Designing an antibody Fv against human FDXACB1

The surface this antibody covers on human FDXACB1 (ferredoxin-fold anticodon-binding domain-containing protein 1) consists of a lysine-bearing loop, the start of the helix that follows it, and parts of nearby strands. All structures and binding outcomes here are computed, and none has been checked by experiment.

Target sequence: LYPPCYVHDVSFWIDQKKGFDELEFHTVARAVSQDTIISIQFLSRFQHPKTQQVSLCYRLTYQTCDKALTQQQVASMQSQFRKEIQQHLYVIPR

Starting antibody: VH: QVQLVQSGAEVKKPGATVKISCKVSGYTFTDYYMHWVQQAPGKGLEWMGRVDPEDGQTKYDPKFQGRVTITADTSTDTAYMELSSLRSEDTAVYYCARDYNDANSWHYFDYWGQGTLVTVSS VL: DIVMTQSPDSLAVSLGERATINCKSSQSVLYTPDNKNYLAWYQQKPGQPPKLLIYYASTRESGVPDRFSGSGSGTDFTLTISSLQAEDVAVYYCQQYYSTPTFGQGTKLEQL

Co-folded model of the target and the binder:
């Protein structure tokens, strides 16, 4: 309540051969944000009707209990998170 | 029609290296991960690692990291598992196993090789 | 990693009777993108590789007799053999594939 709360969605195409490891996704989020991401909510799965590619969308909530986050700090964490999932989970951010 | 045929039993001394083969037939080798599973005598199943035969990328269980190397040879449709610095506790049956190819995540194993007994004795 | 714990370690069941094997995971194996429990059951007889029985917690693999059924969700799962046959004497393993695969320690099923 007192510290600001920021919500950002992330969506990405998964590598259907390598698969998407949801536990590793949570692990990367925790590591990149130093536990500032307090909630990760699955929103949707979309399969492209022509290519059969699958995309997933998650909602991330950023908040701390003891110091204020700025929008710029959260945007930097979100940007880094998008890079890390591409590298470690073989996803292509949308 | 899907078959995974492993190389024969081996007897090794401590400190040696073993390399087990798993030759596949009846499916497109590069379309599926190949996994290796250890089973010590009278014990349960332990996942060791996997390889993507298409690009050679691997993932290993930390218990075996540093001693196991899993490879795939697409010219012969054969996967290999190499375990180095063998100890007596590595005495086990080793299985290759194919995952069920599902685009989502990790998979269950729908086909298994017959197993290869490796005995490590001093 | 996700720890899989089976109970009991062994049991003896008379032919024609029901056998129940439980499997508990240290965390949920529900894969949210498809809302399925990523849990499998295997049967293993001496000198043979494991044989897949059940996947997605409750779906029987082709060729597996109807007396085998799986149930449960989240962290608690059950394999049931409704009427034990002599050929069902084996060790049974649960396995999660929500993340890096891990297996239960096995349950030895014997004929009483």
């Amino acid at each position: 309540l007192y510290p600001p709360c920021y919500v950002h969605d992330v969506s990405f195409w998964i590598d259907q051969k390598k698969g998407f490891d949801e536990l590793e996704f949570h692990t990367v989020a925790r590591a990149v944000s130093q536990d500032t991401i307090i909630s990760i909510q699955f929103l949707s799965r979309f399969q492209h009707p022509k290519t059969q590619q699958v995309s997933l969308c998650y909602r991330l909530t950023y908040q701390t209990c003891d110091k204020a986050l700025t929008q710029q700090q959260v945007a930097s964490m979100q940007s880094q998170f998008r890079k890390e999932i591409q590298q470690h989970l073989y996803v292509i951010p949308r | 029609q899907v078959q995974l045929v492993q190389s024969g039993a081996e007897v090794k001394k401590p400190g040696a290296t073993v390399k087990i083969s798993c030759k596949v037939s009846g499916y497109t080798f590069t379309d599926y991960y190949m996994h290796w599973v250890q089973q010590a005598p009278g014990k349960g199943l332990e996942w060791m690692g996997r390889v993507d035969p298409e690009d050679g990328q691997t993932k290993y269980d930390p218990k075996f990291q540093g001693r196991v190397t899993i490879t795939a040879d697409t010219s012969t449709d054969t996967a290999y598992m190499e375990l180095s610095s063998l100890r007596s506790e590595d005495t086990a049956v080793y299985y290759c196993a194919r995952d069920y190819n599902d685009a989502n995540s990790w998979h269950y194993f729908d086909y298994w090789g017959q197993g290869t007994l490796v005995t490590v004795s001093s | 990693d996700i720890v899989m714990t089976q109970s009991p370690d062994s049991l003896a069941v008379s032919l024609g009777e029901r056998a129940t094997i439980n499997c508990k995971s240290s965390q949920s194996v529900l894969y949210t993108p498809d809302n399925k429990n990523y849990l499998a059951w295997y049967q293993q007889k001496p000198g043979q590789p494991p044989k897949l029985l059940i996947y997605y917690a409750s779906t029987r693999e082709s060729g597996v007799p109807d007396r085998f059924s799986g149930s449960g969700s989240g962290t608690d799962f059950t394999l049931t053999i409704s009427s034990l046959q002599a050929e069902d004497v084996a060790v049974y393993y649960c396995q999660q594939y929500y993340s890096t695969p891990t297996f239960g320690q096995g349950t030895k099923l014997e004929q009483l």

Antibody residues carry a VH or VL label, and unlabelled residues belong to the target. Numbering runs sequentially along each chain. Each candidate is made from the current lead, initially the starting antibody, and compared with it.

1. Problem: Do VL T32Y and VL P33Q damage binding? Solution: They do; predicted binding suffers badly. In the lead's CDR-L1, VL T32 hydrogen-bonds to E22 and rests against F42, while VL P33 lies against F42 and L56. Larger side chains may not fit here, but the candidate has no reliable pose to confirm this.

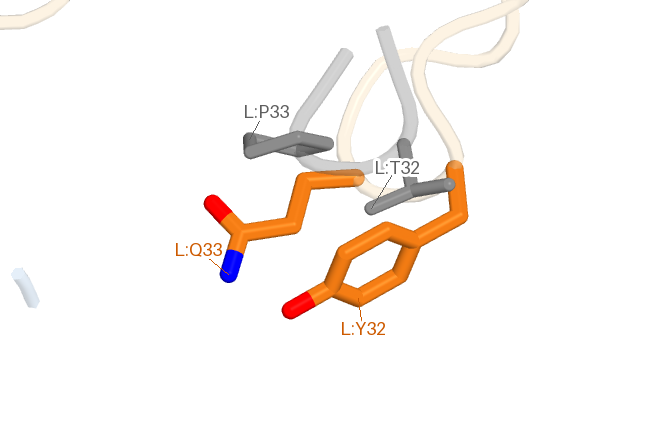
VL T32Y and VL P33Q, with the old binder laid onto the new pose, old side chains in gray and new in orange; target residues, otherwise blue, are too distant to draw. Dashes in these pictures mark polar contacts in a single prediction; the text follows the consensus of the predictions, so the two can differ.

2. Problem: Do VH T30D and VH W106N make a better binder? Solution: No, a far worse one is predicted. In the lead, VH T30 in CDR-H1 hydrogen-bonds through its backbone to K17, and VH W106 in CDR-H3 hydrogen-bonds to D21. Asparagine may be too short to replace tryptophan, though the candidate's placement is uncertain and either mutation could be responsible.

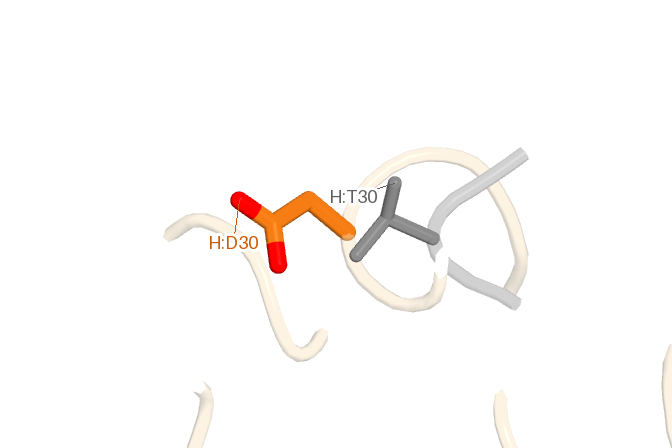
VH T30D, with no target residue near enough to draw.

3. Problem: Do VH E54K and VL T32G affect binding? Solution: They seem to: modelled binding weakens sharply, leaving no dependable pose. VH E54 in CDR-H2 forms a salt bridge with K17, which lysine would probably repel. Glycine at VL 32 also removes the side chain that meets E22 and F42.

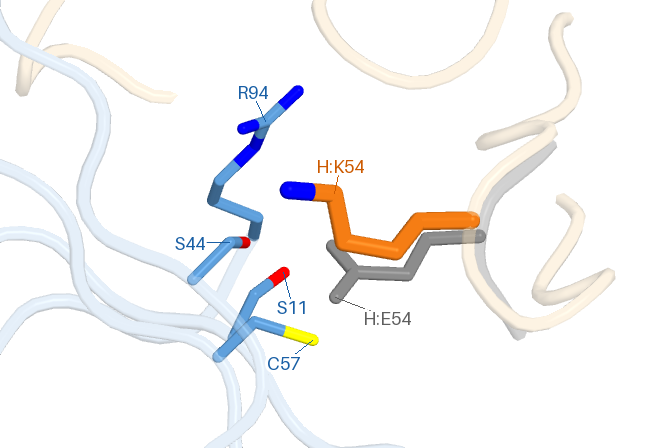
VH E54K with target S11, S44, C57 and R94, the old binder laid onto the new pose.

4. Problem: Does the candidate with VH S105Y and VL T32S outperform the current lead? Solution: Yes, it is predicted to, and it becomes the lead. VH S105 in CDR-H3 sits against F20 alone, whereas tyrosine spreads across G19, F20 and D21. VL S32 gives up some packing against E22 but keeps the hydrogen bonds and the F42 contact. The ring's broader coverage plausibly helps, although neither mutation is tested alone.

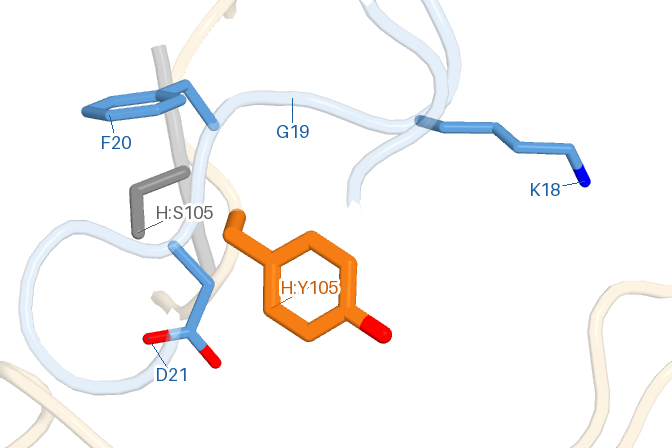
VH S105Y with target K18, G19, F20 and D21.

5. Problem: Do VH Y105S and VL P33S harm binding? Solution: They do; computed binding falls steeply, and the antibody cannot be placed reliably. One mutation removes the ring covering G19 to D21. The other puts a flexible, polar residue where proline meets the hydrophobic F42 and L56. Both changes may contribute.

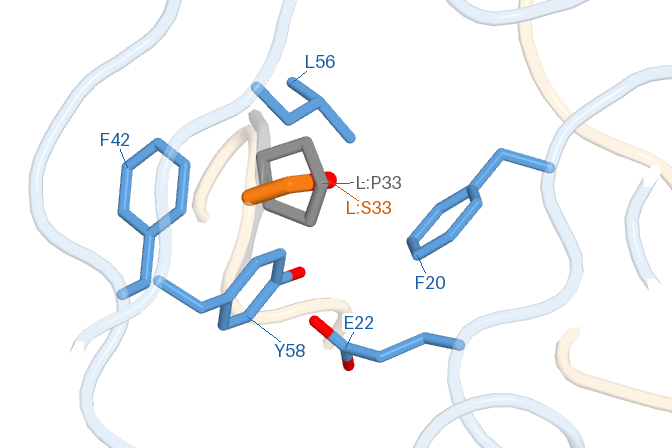
VL P33S with target F20, E22, F42, L56 and Y58.

6. Problem: Is the antibody better with VH E54M and VH Y105S? Solution: No, it is predicted to be much worse. Methionine cannot form the salt bridge to K17, and serine cannot match tyrosine's reach across the loop. With no trustworthy pose, these explanations rest on the lead's contacts.

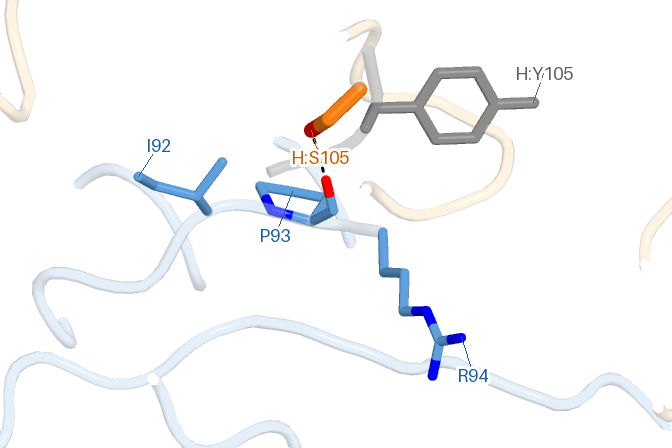
VH Y105S with target I92, P93 and R94, the old binder laid onto the new pose.

7. Problem: Do VH N104S and VH H107R change binding? Solution: They seem to: predicted binding improves, and both CDR-H3 mutations carry forward. VH H107 has no consistent target contact, while arginine hydrogen-bonds to the K17 backbone. VH 104 only grazes K18 to F20 either way. VH A103 and VH Y105 gain main-chain hydrogen bonds with F20, and the tyrosine reaches Y90. This suggests a better-seated loop, even though VH A103 loses its contact with Q16 and VL S99 its contact with L23.

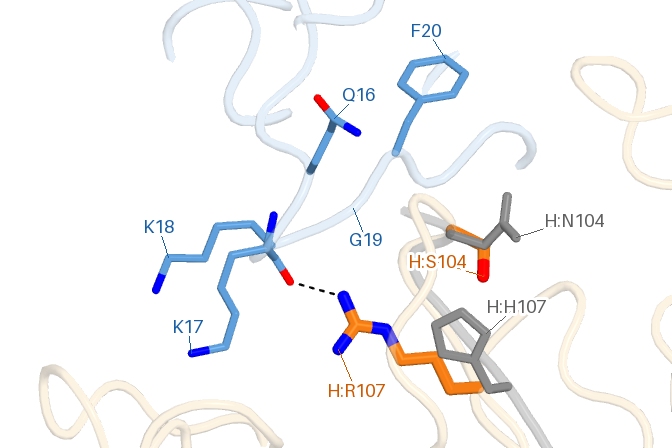
VH N104S and VH H107R with target Q16, K17, K18, G19 and F20.

8. Problem: Does the candidate with VH D52Y and VH S104Y beat the current lead? Solution: No, it underperforms in the prediction. VH D52 in CDR-H2 forms salt bridges with K17 and K18, which tyrosine merely brushes. VH 104 stays marginal. VH T30, VH E54 and VH Q57 also lose their bonds to the lysines. New contacts, including a salt bridge from VH D31 to K17, apparently fail to compensate.

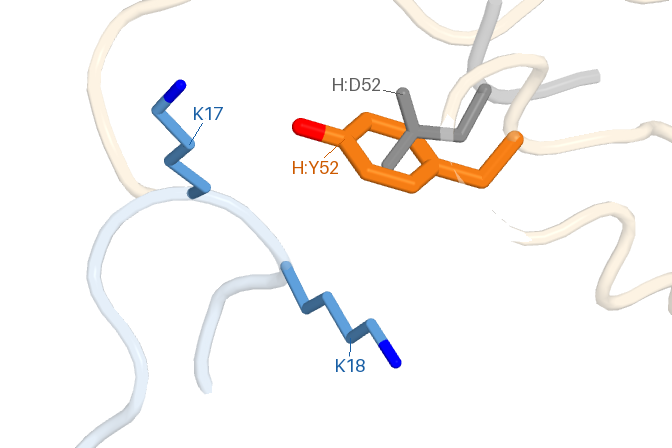
VH D52Y with target K17 and K18.

9. Problem: Does VH Q57D damage binding? Solution: It doesn't; predicted binding is stable, and the lead stays. This CDR-H2 position trades a hydrogen bond to K18 for a salt bridge and adds a hydrogen bond to Y90. The contacts look richer, so they don't explain the level result.

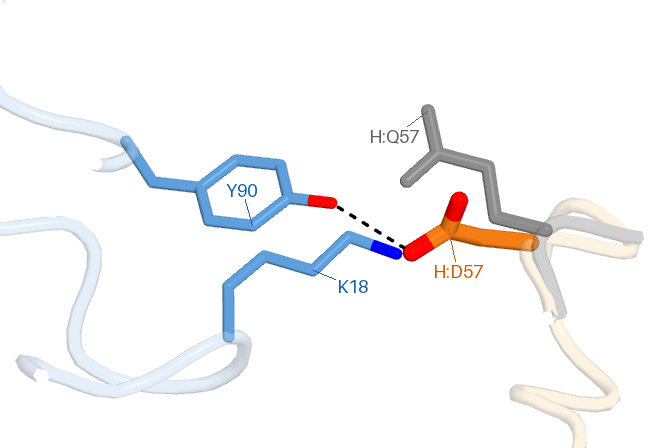
VH Q57D with target K18 and Y90.

10. Problem: Does VH Q57M make a better binder? Solution: No, modelled binding is about the same, and the mutation is not kept. Methionine replaces the hydrogen bond to K18 with packing against K18 and Y90, while VH Y33 bonds to the K18 backbone and VL S99 regains L23. The position appears tolerant of quite different chemistry.

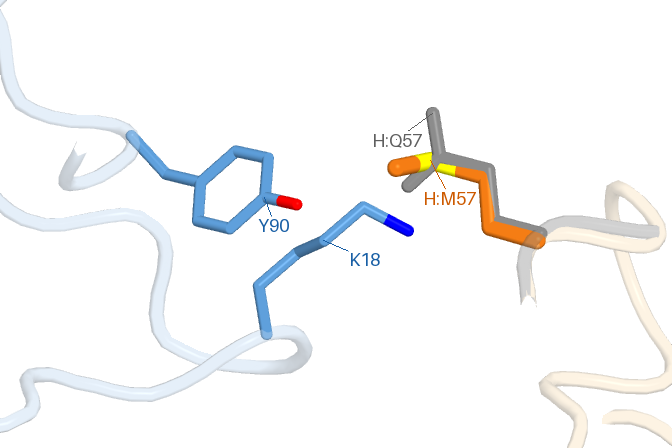
VH Q57M with target K18 and Y90.

11. Problem: Do VH Q57E and VH A103I affect binding? Solution: They seem to: computed binding improves, making this candidate the lead. VH E57 turns the K18 hydrogen bond into a salt bridge, and both hydrogen-bonds to Y90 and leans against it. VH I103 keeps the main-chain bond with F20 and adds hydrophobic contact with I14. VL S99 meets L23 again. Since an acid alone at VH 57 makes little difference in candidate 9, the added packing may matter, from either mutation or both.

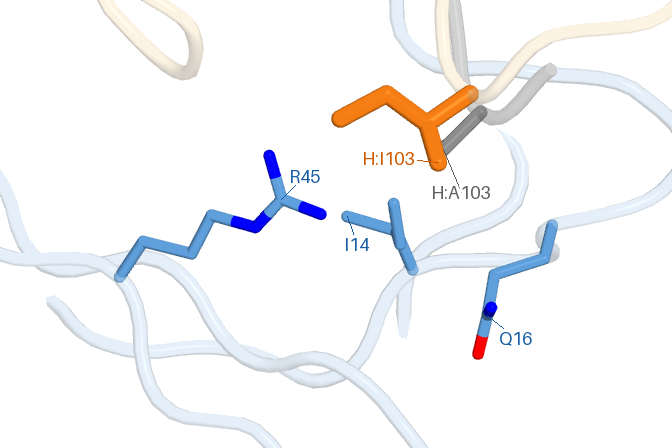
VH A103I with target I14, Q16 and R45.

12. Problem: Does the VH D31W candidate outperform the current lead? Solution: No, it is expected to bind less well. Both side chains at this CDR-H1 position only skim K17, and the one contact lost is between VL S99 and L23. Removing negative charge near the lysines may hurt, but the contacts offer no clear explanation.

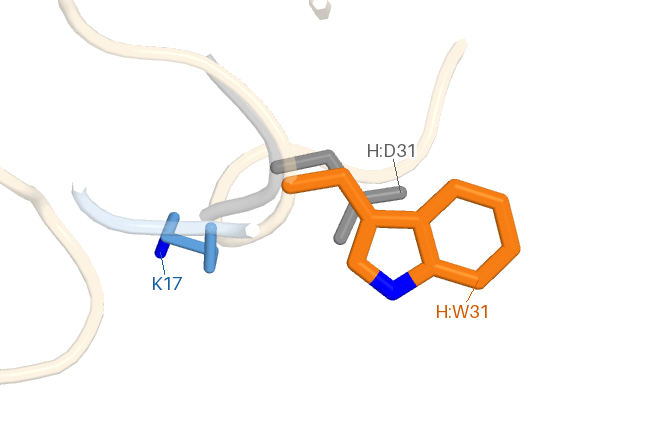
VH D31W with target K17.

13. Problem: Do VH D52W and VL L30K impair binding? Solution: They do; predicted binding suffers. Tryptophan lies against K17 and K18 without aspartate's salt bridges, and VH T30 and VH E54 lose their bonds to K17. New salt bridges join VH D31 to K17 and VH D102 to R45. VL 30 hardly reaches E22 in either form. The resemblance to candidate 8 points to VH 52, without isolating it.

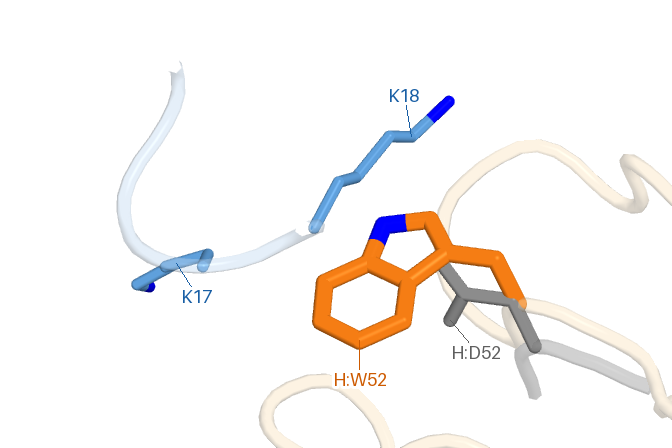
VH D52W with target K17 and K18.

14. Problem: Do VL S32K and VL P33L make a better binder? Solution: No, the prediction is far worse, with no credible pose. Lysine might seem suited to E22, but it replaces a small residue already hydrogen-bonded there. Leucine is hydrophobic enough for F42 and L56, yet lacks the proline ring that may shape CDR-L1.

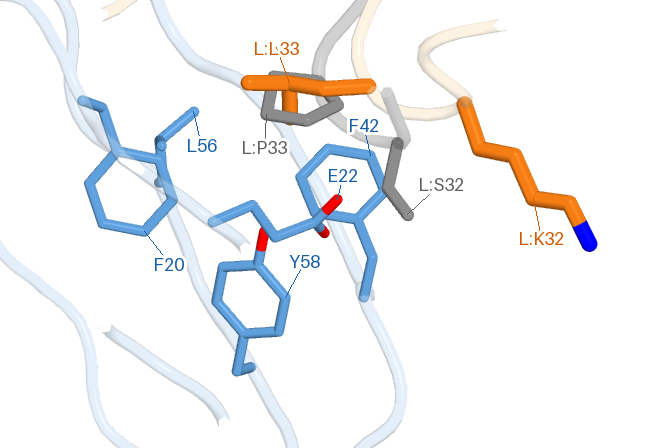
VL S32K and VL P33L with target F20, E22, F42, L56 and Y58.

The best design is candidate 11, which carries VH Q57E, VH A103I, VH N104S, VH S105Y, VH H107R and VL T32S. It is predicted to bind far better than the start, with a confidently modelled interface.

Final antibody: VH: QVQLVQSGAEVKKPGATVKISCKVSGYTFTDYYMHWVQQAPGKGLEWMGRVDPEDGETKYDPKFQGRVTITADTSTDTAYMELSSLRSEDTAVYYCARDYNDISYWRYFDYWGQGTLVTVSS VL: DIVMTQSPDSLAVSLGERATINCKSSQSVLYSPDNKNYLAWYQQKPGQPPKLLIYYASTRESGVPDRFSGSGSGTDFTLTISSLQAEDVAVYYCQQYYSTPTFGQGTKLEQL

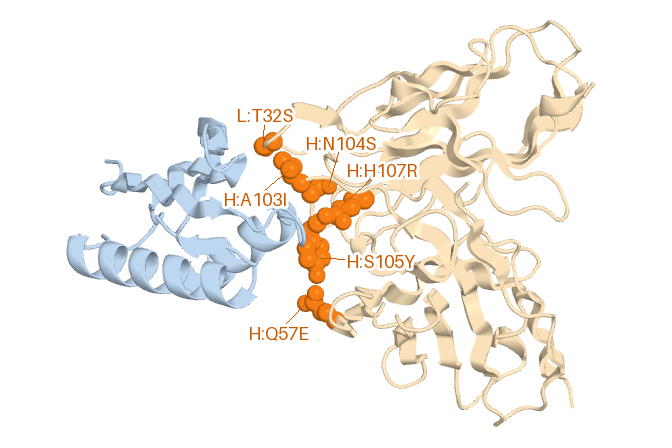
The final complex, with the target in pale blue, the antibody in pale orange and side chains that differ from the start as orange spheres.

What does this target want? Around K17 and K18, the predictions favor an acidic CDR-H2: VH D52, VH E54 and VH D55, joined by glutamate at the more tolerant VH 57. In CDR-H3, they favor a hydrophobic VH I103 against I14, an aromatic VH Y105 across G19 to D21 and Y90, and main-chain bonds from both to F20. Hydrogen-bond donors complete that loop, with VH W106 reaching D21 and VH R107 the K17 backbone.

On the light chain, the preferred arrangement has VL Y31 and VL Y98 covering F20, E22 and L23, a small hydroxyl side chain at VL 32 for E22, and VL P33 against F42 and L56. The predictions argue against bulky aromatics at VH 31 or VH 52, losing the acid at VH 54, large residues or glycine at VL 32, and replacing VL P33, although most of these warnings come from paired mutations.